# Antibody contacts with a Bhargavaea DUF2188 protein

The target is a DUF2188 domain-containing protein from Bhargavaea.

Target sequence: MGKNIHVIPVDDRWGVKAEGESEPSQVVDTQEEAFEIGRELAKQERSELLIHGEDGQIRERNTYGKDPFPPRG

Starting antibody Fv, numbered sequentially along each chain: VH: EVQLVESGGGLVQPGRSLRLSCAASGFKFKYYLMHWVRQVPGKGLEWVSGIIGDTGKTGYVKSVKGRFTISRDNAKNSLYLQMNSLRAEDTALYYCVKNNGDISSGGGFSSWGQGTLVTVSS VL: DIQMTQSPSTLSASVGDRVTITCRASQSIEDALAWYQQKPGKAPKFLIYKTSILNRGTPSRFSGSGDGTEFSLTISSLQPDDFATYYCLESEDAPFTFGQGTKVEIK

Folding the sequences together gives this model.
């Protein structure tokens, strides 16, 4: 299980930051864009995505574990 | 605010069909695993079916497999349950349920609708 | 399929009591255990997931623990709002399985 991913406010924009890092790996214009990037990273890490509000508080925490439905169609 | 509103329940005879719908709002629907969970009034909870947001993969409890079909329309933010060959034991309150992520073993059923009642009786 | 055995079925307690509810999984589910509270006529309310992580808005008097097969929900000082039925859920693999429920009643 990899590092958790945060979507954080960065001035008037939004950052995608791995937990434990001092700086975001990406800064984008909207929270939605940051969410989409962060979601893909959290899926790769099989970790959690923590989505902060403009006030910096965690508003949503999404878990990306194993696929619970085997690939059979 | 997450809202899930179920509809389509009712009284039907055994062997008939019903289609349940769930209108979702307040979250990016297509990125979330969605479930149907049922509860016989005064009894416990039973997971019925789930569908992954981006792959469309589905799962079912054994008792409904082959009779029920879960589907979603991400453009309409809607979840469906087609229930065929209904039996008396399918009588329950059916909840639409949002997972706290997509592909989410280890997650939780984070938001629930109020349920739609299905009664299967002669 | 994973079987979840929840106990007790009914628990009588007074305001201020410490109460503990347990769930046992038939095989290891690692930390994939959630807890729900349900009051009559209402949908279940999400309390805890991944064994011990409190959902946003869950009062701090609620806590969860477990070792992969044995799990517990503890309410440190029961409040009037806590009289309800509690369910555990394994979310490791479909079909996802709820425990049978524990009704917490006024003594």
């Amino acid at each position: 299980m990899g590092k958790n991913i945060h979507v954080i406010p960065v001035d008037d924009r939004w950052g995608v930051k791995a937990e434990g890092e001092s700086e975001p790996s990406q800064v984008v214009d909207t929270q939605e864009e940051a969410f989409e990037i962060g979601r893909e990273l959290a899926k790769q890490e099989r970790s959690e995505l923590l989505i902060h509000g403009e006030d910096g508080q965690i508003r949503e925490r999404n878990t990306y574990g194993k696929d619970p439905f085997p690939p059979r169609g | 605010e997450v809202q899930l509103v179920e509809s389509g329940g009712g009284l039907v005879q055994p062997g008939r069909s019903l289609r349940l719908s769930c209108a979702a709002s307040g979250f990016k629907f297509k990125y979330y695993l969605m479930h149907w969970v049922r509860q016989v009034p005064g009894k416990g909870l039973e997971w019925v079916s789930g569908i992954i947001g981006d792959t469309g993969k589905t799962g079912y409890v054994k008792s409904v497999k082959g009779r029920f079909t879960i589907s979603r329309d991400n453009a309409k933010n809607s979840l469906y349950l087609q229930m065929n060959s209904l039996r008396a034991e399918d009588t329950a309150l059916y909840y639409c349920v949002k997972n706290n992520g997509d592909i989410s073993s280890g997650g939780g059923f984070s938001s629930w609708g109020q349920g739609t009642l299905v009664t299967v009786s002669s | 399929d994973i079987q979840m055995t929840q106990s007790p079925s009914t628990l009588s307690a007074s305001v201020g009591d410490r109460v503990t509810i347990t769930c046992r999984a038939s095989q290891s589910i690692e930390d994939a255990l959630a807890w729900y509270q349900q009051k009559p006529g209402k949908a279940p309310k999400f309390l805890i997931y991944k064994t011990s992580i409190l959902n946003r808005g869950t009062p701090s008097r609620f806590s969860g623990s477990g070792d992969g097969t044995e799990f517990s929900l503890t309410i440190s000082s029961l409040q009037p709002d806590d009289f309800a039925t509690y369910y555990c859920l394994e979310s490791e693999d479909a079909p996802f399985t709820f425990g049978q429920g524990t009704k917490v009643e006024i003594k």

All structures and binding effects described here are computed, not measured.

## The central strands and their flanks

The first candidate changes light Lys50, which grazes target Met1, Glu48 and Thr63, to Phe. In the predictions, this appears neutral for binding. The ring rests on target Thr63 without evident benefit, so the starting antibody remains the working design.

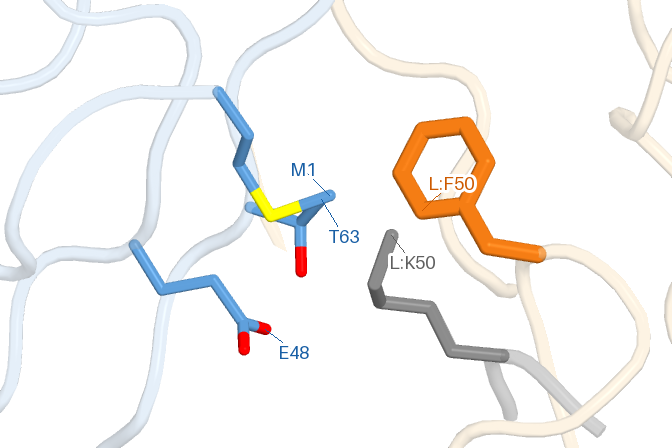
Light Lys50 to Phe near target Met1, Glu48 and Thr63, with the old side chain gray, the new orange and the target blue. In every panel, a dashed line is a polar contact in that particular model; some don't hold up in repeat predictions, and the text doesn't count them.

Next come heavy Ser104 to Gln and light Ala94 to Trp. The serine hydrogen-bonds to target Thr63's backbone, and the alanine lies against target Phe69. The pair renders the antibody a weaker predicted binder. No reliable pose emerges; crowding is plausible, but neither change is isolated.

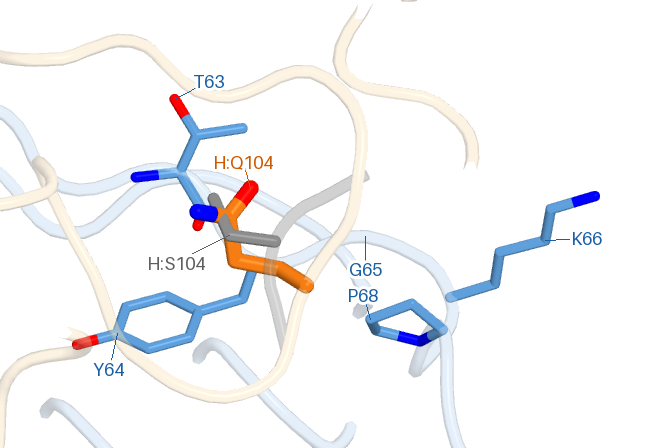
Heavy Ser104 to Gln near target Thr63, Tyr64 and Lys66.

Heavy Lys28, lying against Glu32 and Phe35 on the target helix, changes to Tyr. This is predicted to help binding and enters the working design. Tyrosine keeps both contacts and hydrogen-bonds to target Gln31, suggesting that a ring with a polar tip suits this partly aromatic surface.

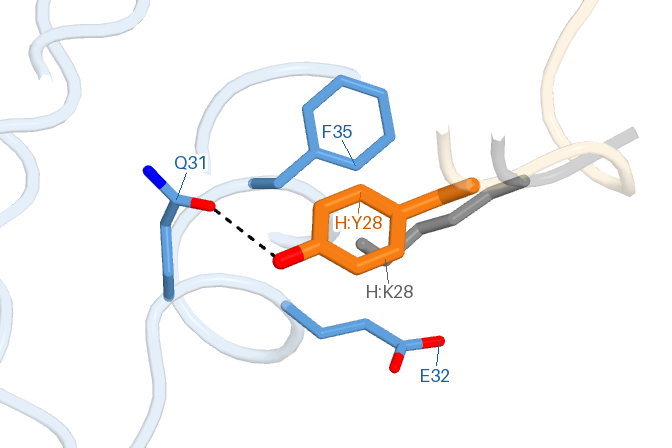
Heavy Lys28 to Tyr near target Gln31, Glu32 and Phe35.

Light Arg56, resting on target Arg59, changes to His. Computed binding appears about the same, and arginine stays. Histidine only brushes target Ile58; lost packing may offset relief from neighbouring positive charges.

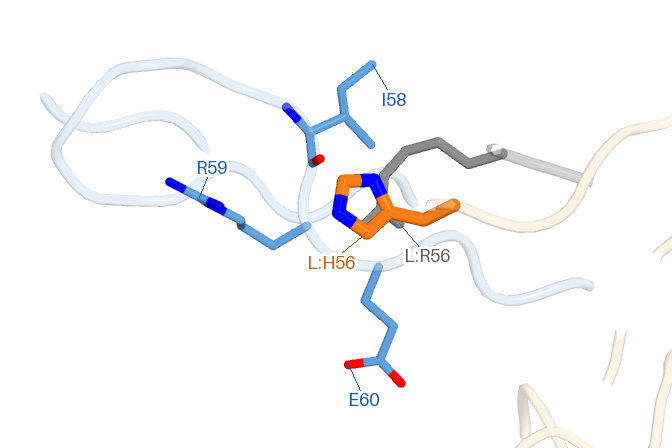
Light Arg56 to His near target Ile58, Arg59 and Glu60.

Heavy Gly101, in CDR-H3, skims the target strand from Asn62 to Tyr64. Changing it to Asn makes the binder less potent in the model. Asparagine contacts target Asn62 and Thr63, but heavy Asn100 and Ile103 lose their backbone bonds to target Thr63 and Gly65. Glycine probably lets the two backbones fit together.

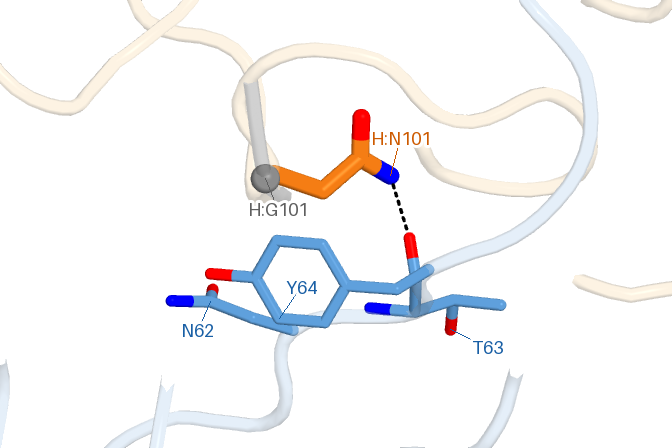
Heavy Gly101 to Asn near target Asn62, Thr63 and Tyr64.

Heavy Tyr32 to Trp comes with heavy Ile51 to Leu. The tyrosine touches target Phe35 and hydrogen-bonds to target Glu60 and Asn62; the isoleucine hardly reaches target Phe69. The pair severely hinders predicted binding, leaving no dependable pose. Tryptophan's bulk and missing hydroxyl are suspects, though leucine may contribute.

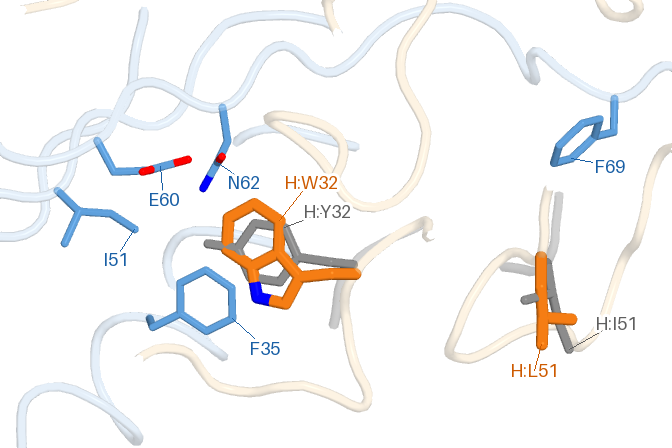
Heavy Tyr32 to Trp and Ile51 to Leu, with target Phe35, Glu60, Asn62 and Phe69.

## The Phe69 loop and the helix

Heavy Lys57 and light Asp93 both change to Arg. The lysine forms a salt bridge with target Asp67 and both packs against and hydrogen-bonds to target Phe69; the aspartate skirts the same loop. In the model, the pair appears to boost binding, and both are kept. Heavy Arg57 preserves lysine's contacts, light Arg93 grazes target Pro68, and heavy Ile103 gains packing on target Asp67. Removing a negative charge near that aspartate may help, but the credit cannot be divided.

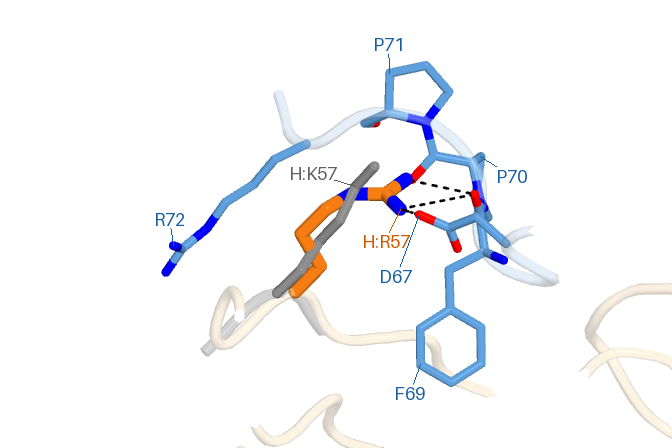
Heavy Lys57 to Arg near target Asp67, Phe69 and Pro70.

Another candidate combines heavy Tyr28 to Gly, heavy Tyr32 to Arg and light Arg56 to Gly. The tyrosines share target Phe35 and make hydrogen bonds around it, while the arginine contacts target Ile58 and Arg59. Together they render predicted binding far weaker. No pose is trustworthy, perhaps because three supports disappear at once.

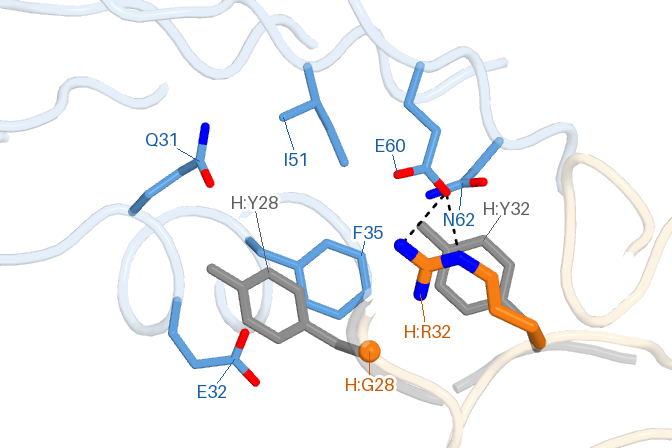
Heavy Tyr32 to Arg and Tyr28 to Gly near target Gln31, Phe35, Glu60 and Asn62.

Heavy Arg57, which holds target Asp67 and Phe69, changes to Trp. This greatly hinders modelled binding. The pose shifts, tryptophan merely brushes the loop, and heavy Trp47 loses target Phe69. The site seems to need a flexible positive side chain, which both lysine and arginine supply.

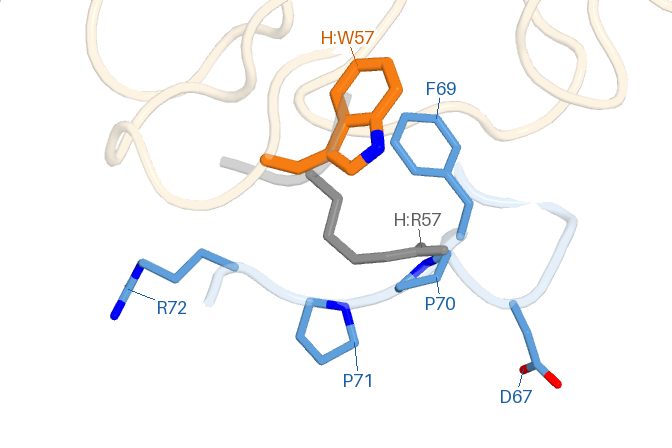
Heavy Arg57 to Trp near target Asp67, Phe69 and Arg72.

Heavy Ile52 to Phe, heavy Ile103 to Tyr and light Glu92 to Leu come together. The first isoleucine touches target Phe69, the second lies along target Gly65 to Asp67, and the glutamate grazes target Pro68. The trio appears to boost computed binding and joins the working design. Heavy Phe52 covers target Pro68 and Phe69, heavy Tyr103 reaches target Lys43 while keeping its backbone bond to target Gly65, and light Leu92 stays peripheral. Broader ring packing is a likely reason, although no change is tested alone.

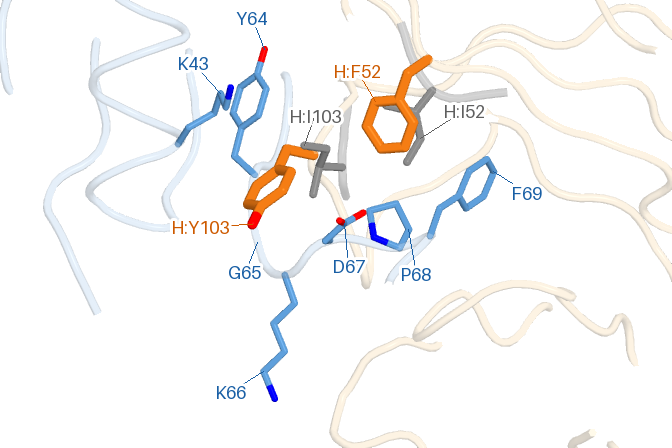
Heavy Ile103 to Tyr and Ile52 to Phe near target Lys43, Asp67, Pro68 and Phe69.

Heavy Tyr28 to Gly now accompanies heavy Thr58 to Val and light Pro95 to Leu. The tyrosine covers target Gln31, Glu32 and Phe35; the others just reach target Phe69 and Arg72, respectively. These changes leave the binder much less potent in the prediction, without a reliable pose. Losing the ring could explain this, as could losing proline's constraint on CDR-L3.

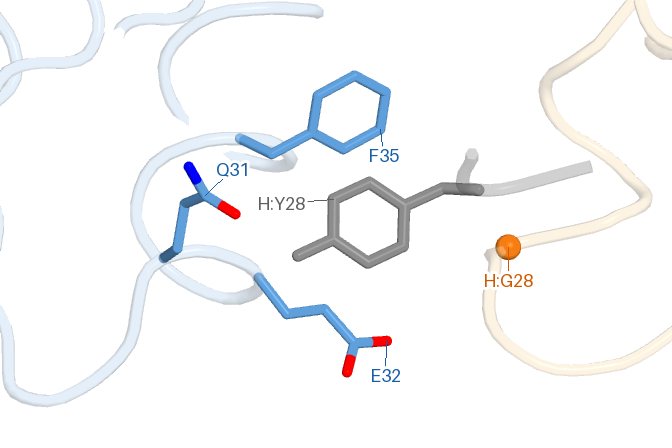
Heavy Tyr28 to Gly near target Gln31, Glu32 and Phe35.

## Around target Arg39 and Pro68

Heavy Leu33, against target Phe69, changes to Phe, while heavy Asp102, salt-bridged to target Arg39, changes to Gln. The pair is expected to hinder binding. Phenylalanine meets target Pro68 instead, and heavy Trp47 loses target Phe69. Glutamine hydrogen-bonds to target Arg39, which also loses its bridge to heavy Asp54. Disturbed packing and weaker charge pairing could both matter.

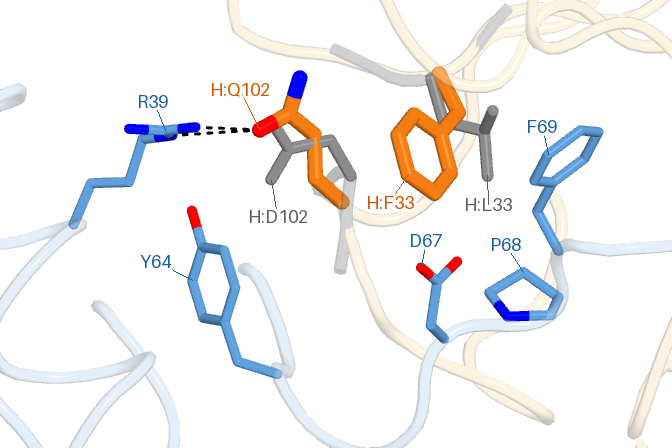
Heavy Asp102 to Gln and Leu33 to Phe near target Arg39, Pro68 and Phe69.

Heavy Tyr31 to Trp is paired with heavy Asp54 to Gln. The tyrosine lies along the helix, hydrogen-bonding to target Glu36, and the aspartate pairs with target Arg39. By computation, this appears to compromise binding. Tryptophan retains most helix contacts, whereas glutamine finds no lasting partner, making the lost salt bridge the likelier cause.

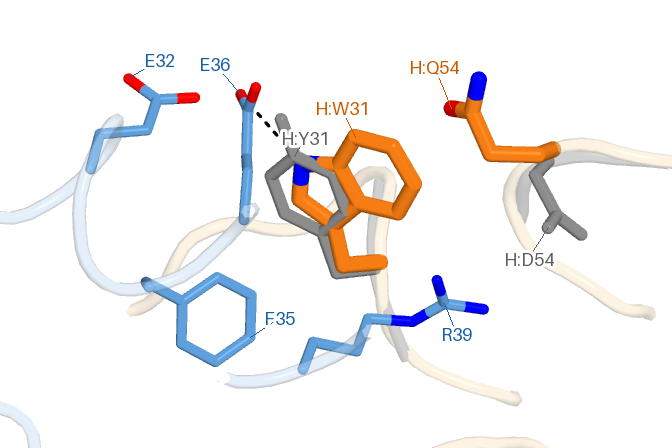
Heavy Tyr31 to Trp and Asp54 to Gln near target Phe35, Glu36 and Arg39.

The next candidate changes heavy Leu33 to Tyr, heavy Ser105 to Arg and light Arg56 to Ile. The originals contact target Phe69, Lys66 and the Ile58–Arg59 segment, respectively. The combination renders predicted binding weaker. Tyrosine meets target Asp67 and Pro68, arginine puts positive charge beside target Lys66, and isoleucine trades hydrogen bonds for packing. Heavy Trp47 again loses target Phe69, suggesting that a ring at heavy position 33 unseats the loop.

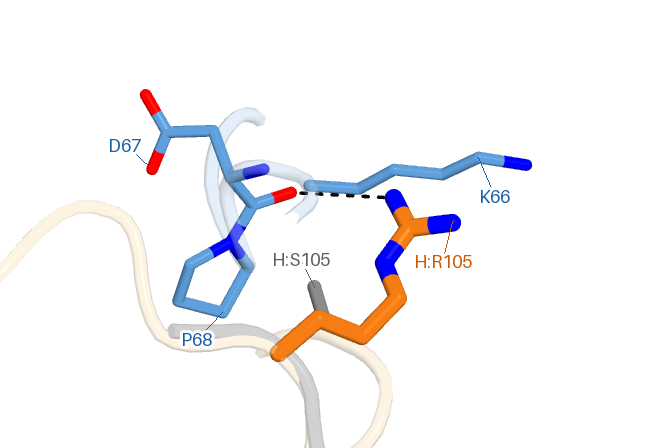
Heavy Ser105 to Arg near target Lys66, Asp67 and Pro68.

## The base of CDR-H2 and the face of CDR-H1

Heavy Gly50 to Asp, heavy Thr58 to Ser and light Pro95 to Glu are combined. Both heavy residues skim target Phe69, and the proline skims target Arg72. The set strongly hinders computed binding. In a shifted pose, aspartate pairs with target Arg72, but heavy Leu33 and Trp47 lose target Phe69. The new salt bridge apparently cannot replace that hydrophobic packing.

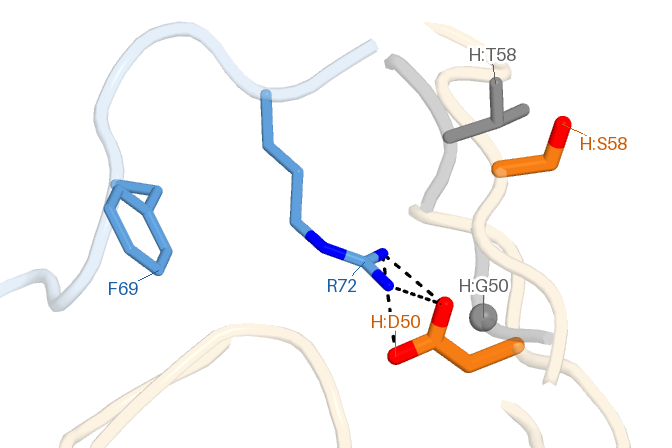
Heavy Thr58 to Ser and Gly50 to Asp near target Phe69 and Arg72.

Heavy Tyr31 to Thr comes with heavy Ile51 to Leu and light Arg56 to Asn. The tyrosine spans target Glu32, Phe35, Glu36 and Arg39, the isoleucine grazes target Phe69, and the arginine bonds to the backbone of target Ile58 and Arg59. Modelled binding appears badly compromised. Threonine loses target Glu32 and Glu36, asparagine loses target Arg59, and leucine remains marginal. Reduced helix coverage probably contributes.

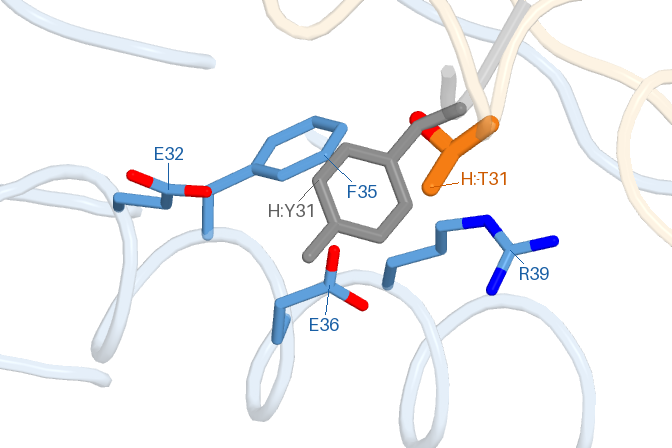
Heavy Tyr31 to Thr near target Glu32, Phe35, Glu36 and Arg39.

Heavy Gly50, just within reach of target Phe69, changes alone to Asn. This renders the binder far less potent in the model. Asparagine makes no stable contact, and heavy Leu33 and Trp47 again lose target Phe69. As the aspartate candidate also suggests, glycine probably leaves room for that ring.

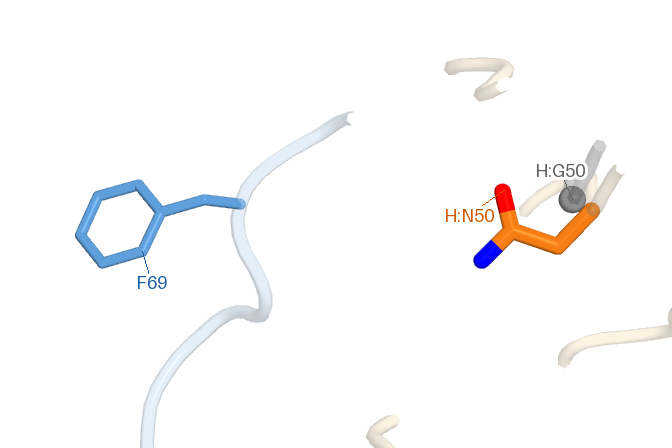
Heavy Gly50 to Asn near target Phe69.

Heavy Tyr28, lying across target Gln31, Glu32 and Phe35, changes to Arg. This is predicted to hinder binding greatly. Arginine still contacts all three and even forms a salt bridge with the glutamate, while heavy Tyr32 and light Arg56 lose some strand contacts. The local contacts do not explain so large a drop, though lysine also fares worse than tyrosine here.

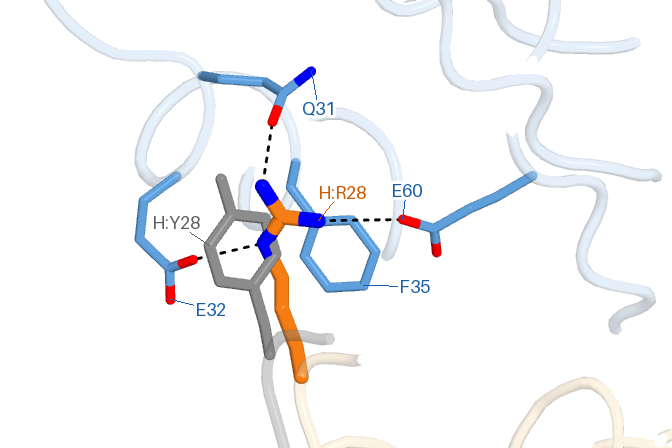
Heavy Tyr28 to Arg near target Gln31, Glu32 and Phe35.

## The whole interface

The best design carries heavy Tyr28, Phe52, Arg57 and Tyr103 with light Leu92 and Arg93. It is predicted to bind far better than the start, with moderate confidence in its interface.

Final sequence: VH: EVQLVESGGGLVQPGRSLRLSCAASGFYFKYYLMHWVRQVPGKGLEWVSGIFGDTGRTGYVKSVKGRFTISRDNAKNSLYLQMNSLRAEDTALYYCVKNNGDYSSGGGFSSWGQGTLVTVSS VL: DIQMTQSPSTLSASVGDRVTITCRASQSIEDALAWYQQKPGKAPKFLIYKTSILNRGTPSRFSGSGDGTEFSLTISSLQPDDFATYYCLESLRAPFTFGQGTKVEIK

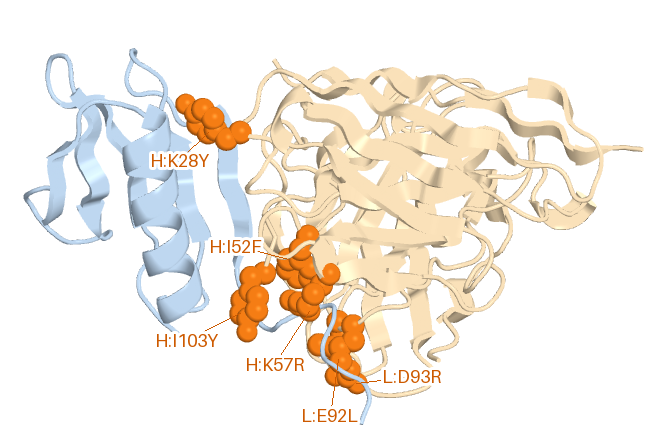
The final complex, with the target pale blue, the binder pale orange and side chains that differ from the start as orange spheres.

On the target helix, the predictions favor tyrosines at heavy 28 and 31, with aspartates at heavy 54 and 102 facing target Arg39. Along the strands, they favor heavy Tyr32 bonding to target Glu60 and Asn62, and heavy Gly101 allowing backbone pairing. Around target Pro68 and Phe69, they favor a hydrophobic lining of heavy Leu33, Trp47 and Phe52 and light Phe96, with a positive side chain at heavy 57 for target Asp67.

Single changes support the preferences at heavy 28, 50, 57 and 101; the others rest on combined changes or modelled contacts. The predictions argue against filling the space at heavy Gly50 or Gly101, placing rings at heavy 33 or 57, and neutralizing the acids that meet target Arg39.